Nanobody design against a VapC family toxin

The target is a type II toxin-antitoxin system VapC family toxin from Cytophagales.

Target sequence: MYLLDTNVIIDYCNSKLPIQARVYIEKLEPAISFITVIELFAGIGISKEEKTILEKFVELSLVYDKIGSDIIDTTIKIRIKSKAKLPDCIIAATAIVHNLVLLTRNVDDFKNIEGLHVINPHIL

Starting nanobody, numbered sequentially along the chain: QVQLVESGGGLVQAGGSLRLSCAASGSISRINVMGWYRQAPGKQRELVAAINNGGNTKYADSVKGRFTISRDNAKNTVYLQMNSLKPGDTAVYYCNLDLFRGGKIYDYWGQGTQVTVSS

Modelled complex:
């Protein structure tokens, strides 16, 4: 199972992913962090059509919206050791605690986080 | 491409039970929800129950506690267990599949199966 971040979901729903990446994602049940839900809908310039599609995607996804001590402790460790911003630390900690591969276009934002496996679906 | 095949409808007395099945043929995205809608004569089609690929369920208030939706992802099949049936449950029941493919939502419907509950 894979954890999808905001840019991958947007690129999927806007048909910006190549065919092999779309097939890859469509074979797996999507998981997302509550941080990603916030980012999807807090953006400037989202159209009514885009909002409807993204709402459906979230409805069909497994959402990690509960924060336990394991995620908190892991987020703290990541925050201390890296320059990653707090939202990215929470996303990374969610992936690590739940043994998920993180799908993101912005691999550089996560590359120095120990114990995290990151894939850019655009270059599969 | 995707075909939905329903079964399990029929005539039953009030208080009885029926189990509906719907199998999806073809290759379907794992980003989907399957469900059941019903339409009684002279009424609009209404949601009965839905289940996504991860097993999250949604029920109409009128069927909560009496109906149970489930799915077998290996067979791409959804089931509706209908217990404690009432004459008001009489309707044509339609299988529905919404899925994402290529970033777009596609909507598929079965032909419907009649459920008749006699008093």
């Amino acid at each position: 199972m894979y954890l999808l971040d905001t840019n991958v979901i947007i690129d999927y729903c806007n048909s910006k992913l190549p065919i092999q990446a779309r097939v890859y994602i469509e074979k797996l049940e999507p998981a997302i962090s509550f941080i990603t839900v916030i980012e999807l809908f807090a953006g400037i310039g989202i159209s009514k059509e885009e909002k409807t599609i993204l709402e459906k995607f979230v409805e069909l996804s497994l959402v990690y919206d509960k924060i336990g001590s394991d995620i908190i402790d892991t987020t703290i460790k990541i925050r201390i050791k890296s320059k990653a911003k707090l939202p990215d630390c929470i996303i990374a900690a969610t992936a690590i605690v739940h043994n998920l591969v993180l799908l993101t276009r912005n691999v550089d934002d996560f590359k120095n986080i120990e114990g995290l496996h990151v894939i850019n679906p655009h270059i599969l | 491409q995707v075909q939905l095949v329903e079964s399990g409808g029929g005539l039953v007395q009030a208080g009885g039970s029926l189990r509906l099945s719907c199998a999806a043929s073809g290759s379907i995205s794992r980003i989907n929800v399957m469900g059941w809608y019903r339409q009684a004569p002279g009424k609009q089609r209404e949601l009965v129950a839905a289940i996504n690929n991860g097993g999250n369920t949604k029920y109409a208030d009128s069927v909560k506690g009496r109906f149970t939706i489930s799915r077998d992802n290996a067979k791409n099949t959804v089931y509706l267990q209908m217990n404690s049936l009432k004459p008001g449950d009489t309707a044509v029941y339609y299988c529905n599949l919404d899925l994402f493919r290529g970033g777009k939502i596609y909507d598929y419907w079965g032909q419907g199966t009649q459920v008749t509950v006699s008093s």

The structures and effects described here all come from computational prediction, and no binding was measured.

Mutant 1. The edits are I31Y and V33D, both in CDR1, and the mutant ranks lower than the starting design, which remains the template. In the template, I31 nestles among target residues Y12, I25, E26, P30, F57 and L60, a mostly nonpolar patch, while V33 rests against the target's L60. The mutant cannot be placed reliably on the target, so its contacts are unknown. Tyrosine may be too bulky for the patch, and aspartate puts a charge beside a leucine, but either edit could be responsible.

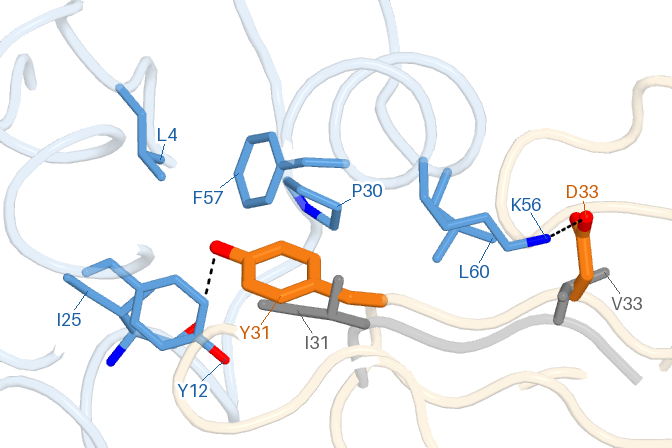
The I31Y and V33D edits near target residues Y12, I25, P30, F57 and L60, with old side chains in gray, new ones in orange and target residues in blue. Dashes in these pictures mark polar contacts in a single prediction; the discussion ignores those that don't recur across predictions.

Mutant 2. F100W and I105Y, both in CDR3, are expected to hurt, and neither is kept. The template's F100 sits among Y12, I53, K56, F57 and L60, all on target helices, and its I105 lies against the target's K56. The prediction settles on no clear binding mode for the mutant. Both edits add bulk and a polar group, so crowding is a plausible explanation, though their effects cannot be separated.

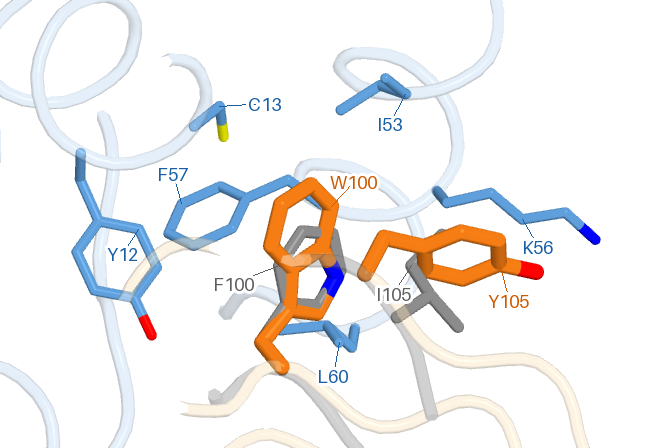
F100W and I105Y, shown with target residues Y12, I53, K56, F57 and L60.

Mutant 3. With S29T and I31L in CDR1, the design ranks far higher and becomes the template. T29 touches the target's E26, as serine did. L31 keeps the isoleucine's contacts with target Y12, E26, P30 and L60, but not those with I25 and F57. Elsewhere, the binder's V33 reaches target E59, and the backbone of its G103 forms a hydrogen bond to target Y12. Leucine is as large and as nonpolar as isoleucine but branches farther from the backbone, which may let the loops settle better. The gain belongs to the pair, since neither edit is made alone.

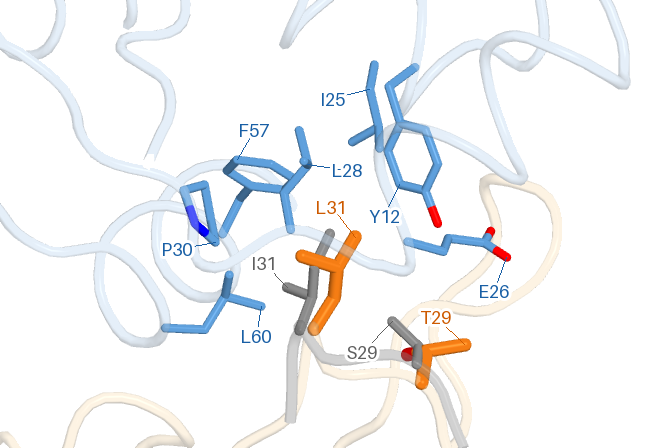
I31L and S29T, with target residues Y12, I25, E26, P30, F57 and L60.

Mutant 4. The single CDR3 edit F100Y gives a much poorer predicted binder and is dropped. The template's phenylalanine is surrounded by target Y12, I53, K56, F57 and L60, whereas the tyrosine version has no dependable placement. The only difference is a hydroxyl at the tip of the ring. This suggests a snug, nonpolar pocket with no spare room, or no hydrogen-bond partner, for that group.

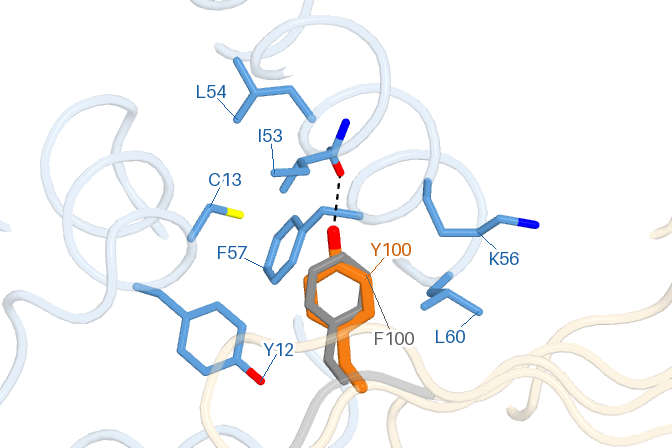
F100Y among target residues Y12, C13, I53, K56, F57 and L60.

Mutant 5. N52S in CDR2 and F100Q in CDR3 together rank far lower, leaving the template unchanged. The template's N52 hydrogen-bonds to the backbone of target E59 and touches L60. Serine may be too short to do the same, and glutamine replaces the ring at binder position 100 with a flexible, polar side chain. The predicted complex is too uncertain to show new contacts. Given mutant 4, F100Q could be enough to explain the drop, so little is learned about N52S.

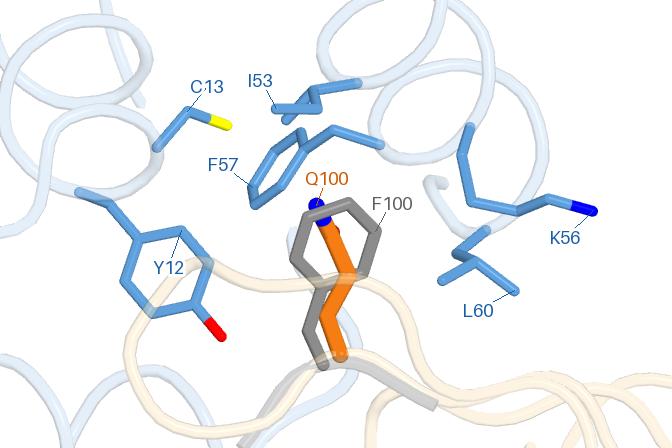
F100Q, shown with target residues Y12, I53, K56, F57 and L60.

Mutant 6. N32G in CDR1 and G103N in CDR3 are expected to hurt badly, and both are discarded. In the template, N32 only grazes target L60, while G103 uses its backbone to hydrogen-bond to target Y12. No convincing arrangement emerges for the mutant. Glycine can adopt backbone angles and enter spaces that other residues cannot, so replacing G103 may disturb the tip of CDR3. A new glycine at binder position 32 could also loosen CDR1.

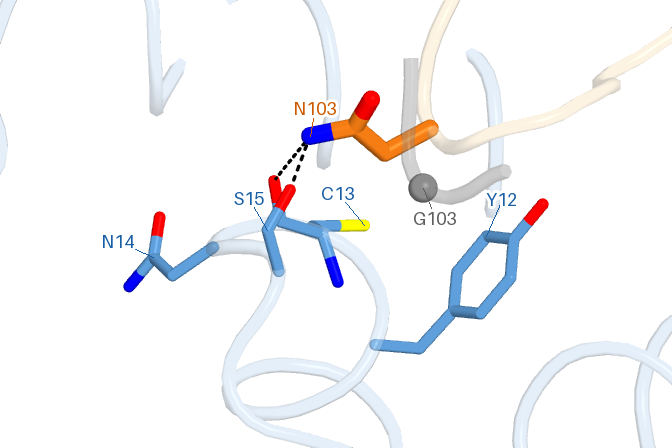
G103N beside target residues Y12, C13, N14 and S15.

Mutant 7. F100D alone, in CDR3, ranks far below the template and is not kept. The ring that met target Y12, I53, K56, F57 and L60 gives way to a short, charged side chain, and the binder's position on the target becomes uncertain. Aspartate would probably leave the pocket underfilled and be costly to strip of water. The nearby target K56 does not appear to compensate.

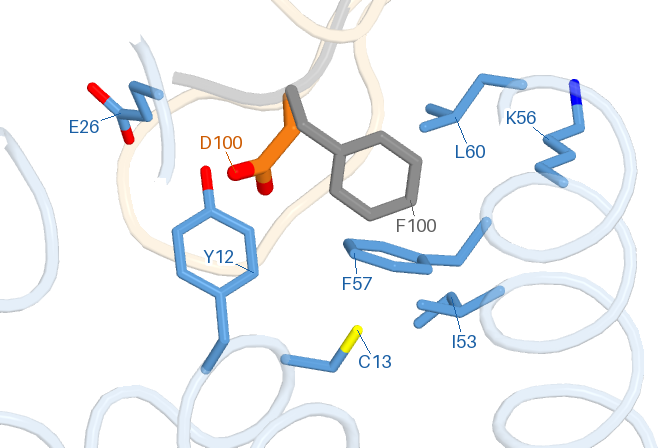
F100D laid onto the template's pose, with target residues Y12, I53, K56, F57 and L60.

Mutant 8. R30N, in CDR1, makes a much better predicted binder, and this is the new template. The arginine formed a backbone-to-backbone hydrogen bond with target E26 and leaned on K27 and L28, where a helix runs into a loop. N30 keeps the E26 bond and the K27 contact, gives up L28, and adds a hydrogen bond to the backbone of K27. A short, neutral amide seems well suited to the exposed backbone at a helix end. Removing a positive charge from beside the target's lysine may contribute too.

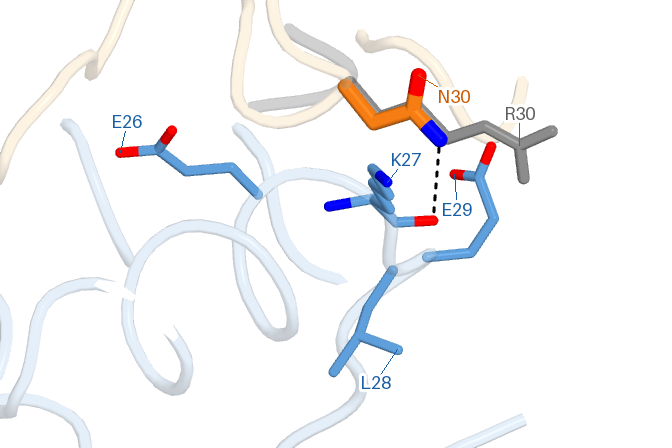
R30N next to target residues E26, K27, L28 and E29.

Mutant 9. The CDR3 edits D98L and G102S rank far lower, so the template stands. The template's D98 forms a salt bridge with target K56. L98 touches K56 and F57 but cannot pair with the charge, while S102 retains the glycine's backbone hydrogen bond to target E26. The binder also shifts on the target. Its L31 gains a backbone bond to E26 but loses Y12, I25 and L60, while its V33 meets target F57 and its A50 meets target L60. The new contacts apparently do not make up for the lost salt bridge and the displaced L31, though either edit could cause the shift.

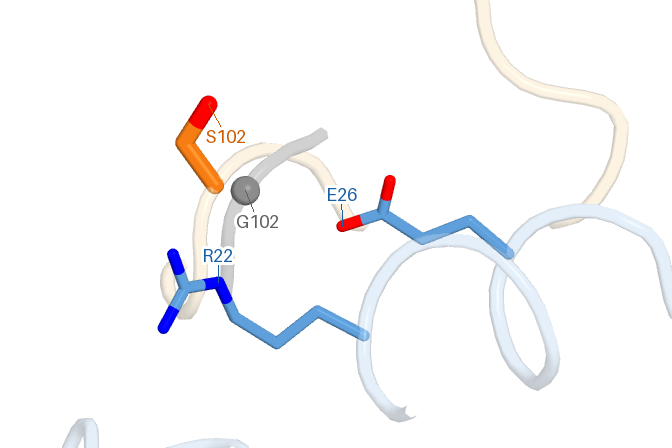
G102S, shown with target residues R22 and E26.

Mutant 10. Combining N52Y in CDR2 with G103Q in CDR3 yields a far poorer predicted binder, which is set aside. In the current template, N52 hydrogen-bonds to the backbone of target E59 and L60, and G103 bonds to target Y12. The mutant's placement is too doubtful to read contacts from. A tyrosine ring is unlikely to reproduce the close-range bonds of a small amide, and glutamine adds a side chain where CDR3 may have no room for one.

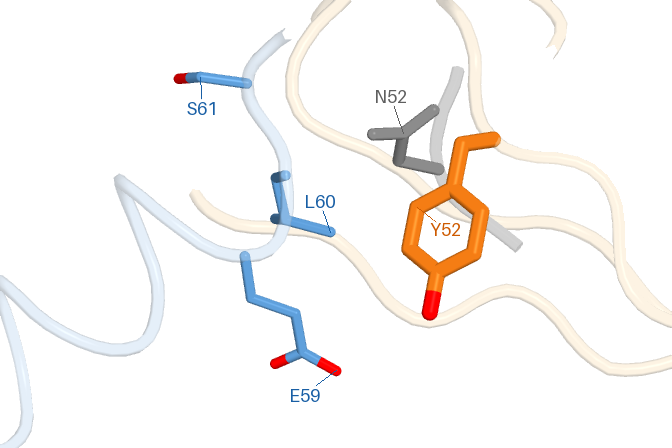
N52Y near target residues E59, L60 and S61.

Mutant 11. N52R in CDR2 and G103L in CDR3 are expected to hurt severely and are not carried forward. The same template bonds are at stake, from N52 to the target's E59 and L60 backbone and from G103 to target Y12, and again no trustworthy complex is predicted. Arginine could in principle pair with target E29 or E59, but there is no sign of such a benefit. Polar and nonpolar replacements for G103 have now both accompanied large drops. That fits a need for glycine, although each came with a second edit.

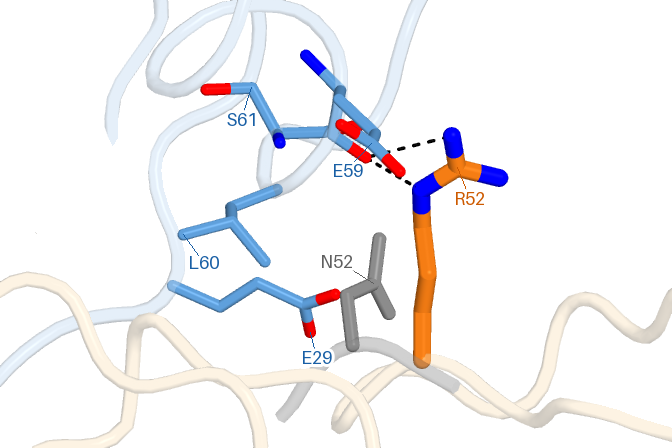
N52R, with target residues E29, E59, L60 and S61.

Mutant 12. D98G, a single edit in CDR3, ranks lower, and the template keeps its aspartate. D98 lies against target K56 and forms a salt bridge with it, whereas G98 makes no consistent contact with the target. The charge pair therefore appears useful, though glycine may also make the loop more flexible. The drop is smaller than for the single edits at F100, suggesting that the salt bridge matters less than the ring.

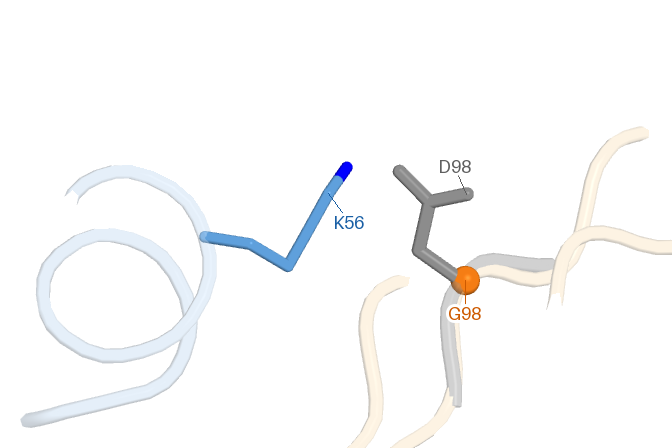
D98G opposite target residue K56.

Mutant 13. With T29I and N30D in CDR1, the design ranks much lower and is dropped. The template's T29 touches target E26, and its N30 hydrogen-bonds to the backbone of both E26 and K27. The mutant is not docked with any certainty. Aspartate has nearly the shape of asparagine, but its side chain cannot donate a hydrogen bond and brings a negative charge near target E26 and E29. Isoleucine removes the threonine's hydroxyl, which may add to the loss.

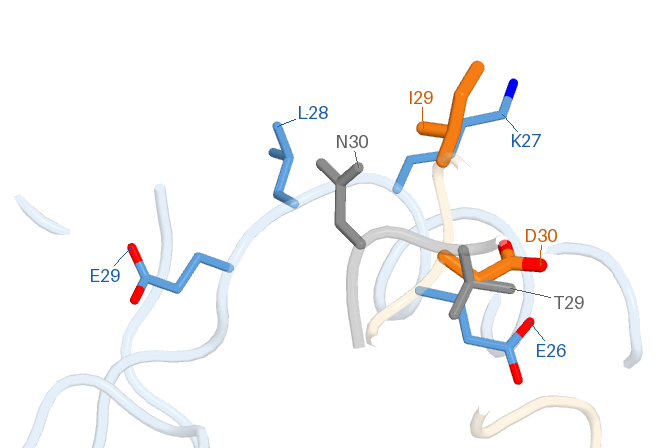
N30D and T29I, shown with target residues E26, K27, L28 and E29.

Mutant 14. T29S in CDR1 and A50I in CDR2 make a poorer predicted binder, and the template is retained. S29 touches target E26 just as threonine does, and I50, like alanine, only brushes target E59. The contacts do not explain the decline. The result is compatible with T29 contributing in mutant 3, but A50I could equally be the cause.

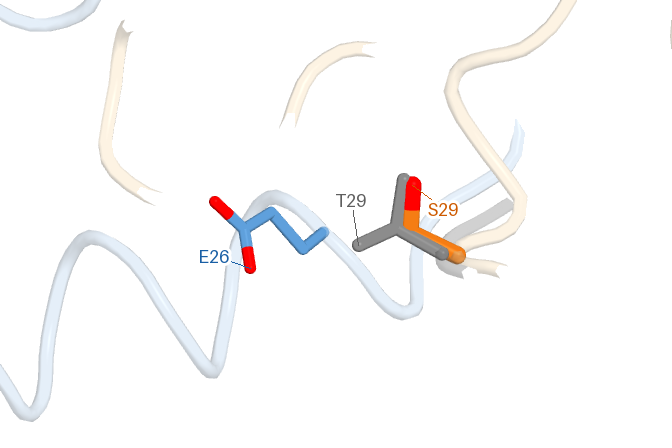
T29S beside target residue E26.

Mutant 15. N30E in CDR1 together with F100L in CDR3 is expected to hurt greatly, so neither is adopted. The template has N30 bonded to the backbone of target E26 and K27, and F100 in the pocket between target Y12 and F57. The mutant finds no well-defined position. Glutamate, like aspartate, lacks a side-chain hydrogen-bond donor. Leucine is nonpolar but smaller than phenylalanine and not flat, so it may fill the pocket poorly. The paired edits leave the cause open.

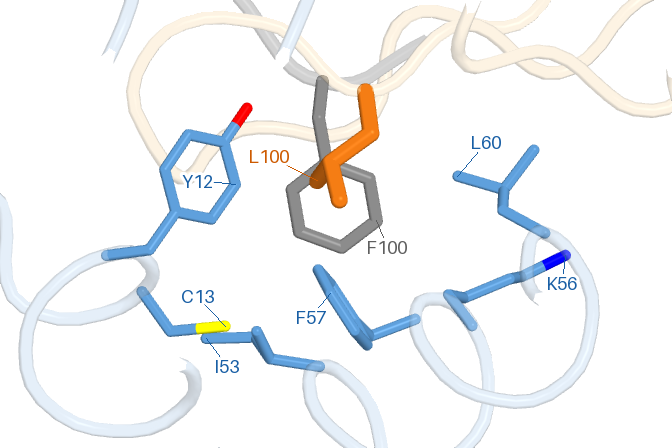
F100L among target residues Y12, I53, K56, F57 and L60.

Mutant 16. N53R in CDR2 and I105L in CDR3 rank higher, and both enter the template. The binder's N53 hydrogen-bonded to E29 in a target loop, and R53 forms a salt bridge with it. L105 keeps the contact with target K56 and also reaches target I53. The binder's K58 gains a salt bridge with target E59, its N52 trades a backbone partner from target L60 to S61, and its L31 loses touch with target I25. Better charge pairing and broader nonpolar contact are both plausible reasons for the gain, and neither edit is isolated.

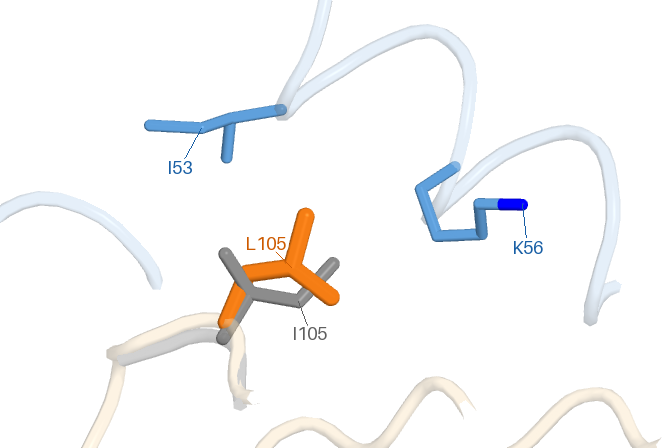
I105L, with target residues I53 and K56.

Mutant 17. The CDR1 edits N30H and L31F rank far lower and are not kept. H30 preserves the asparagine's contacts with target E26 and K27. F31 still meets target E26, P30, F57 and L60, and adds I25 and a backbone bond to E26, but loses Y12. The binder's G103 switches its hydrogen bond from target Y12 to E26, and the salt bridge from binder K58 to target E59 disappears. The larger ring may push the binder away from Y12, which would fit the result with tyrosine in mutant 1, although histidine may share the responsibility.

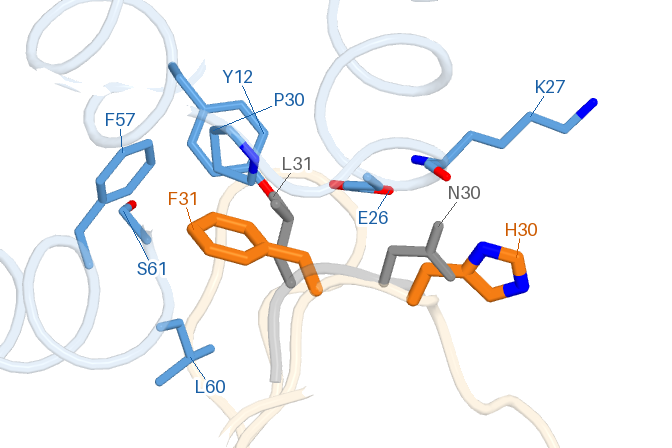
L31F and N30H, shown with target residues Y12, E26, K27, P30, F57 and L60.

The best design overall is mutant 16, which carries S29T, R30N, I31L, N53R and I105L. It ranks far higher than the starting nanobody, and its interface is predicted with confidence.

Final sequence: QVQLVESGGGLVQAGGSLRLSCAASGSITNLNVMGWYRQAPGKQRELVAAINRGGNTKYADSVKGRFTISRDNAKNTVYLQMNSLKPGDTAVYYCNLDLFRGGKLYDYWGQGTQVTVSS

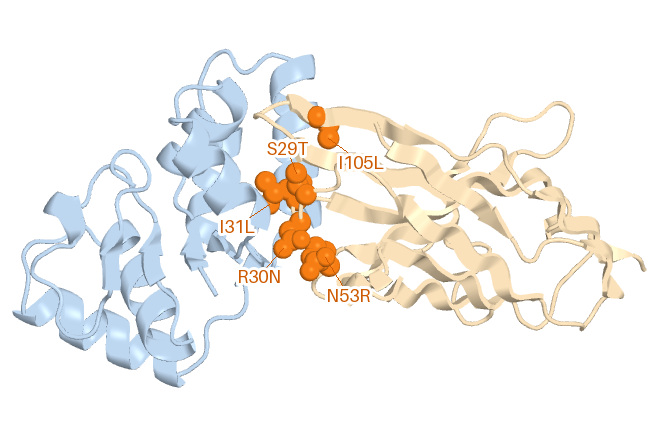
The whole final complex, with the target in pale blue, the binder in pale orange and the side chains that differ from the start as orange spheres.

The predictions favor a binder that covers the target's nonpolar surface around Y12, F57 and L60 with closely fitting side chains. Phenylalanine at binder position 100 is the clearest preference: tyrosine and aspartate each rank far lower alone, and no mutant carrying tryptophan, glutamine or leucine there keeps up with its template. Medium-sized aliphatic residues are favored beside it, with L31 toward target P30, V33 against L60, and L105 against I53 and K56.

Around that core, the predictions favor small, neutral hydrogen-bonding residues facing the target's backbone, with N30 at E26 and K27, and N52 at E59 and S61. Binder T29 rests on target E26. Charges are best matched to opposite ones, with binder D98 at target K56, binder R53 at target E29 and binder K58 at target E59. Glycines at binder positions 102 and 103 appear to let the CDR3 backbone bond to target E26 and Y12.

The changes to avoid are polar or charged groups at binder position 100 and loss of the aspartate at 98. On the less certain evidence of paired edits, the predictions also disfavor aromatic rings at 31 and 105, acidic residues at 30 and 33, replacement of N52, and any side chain at 103.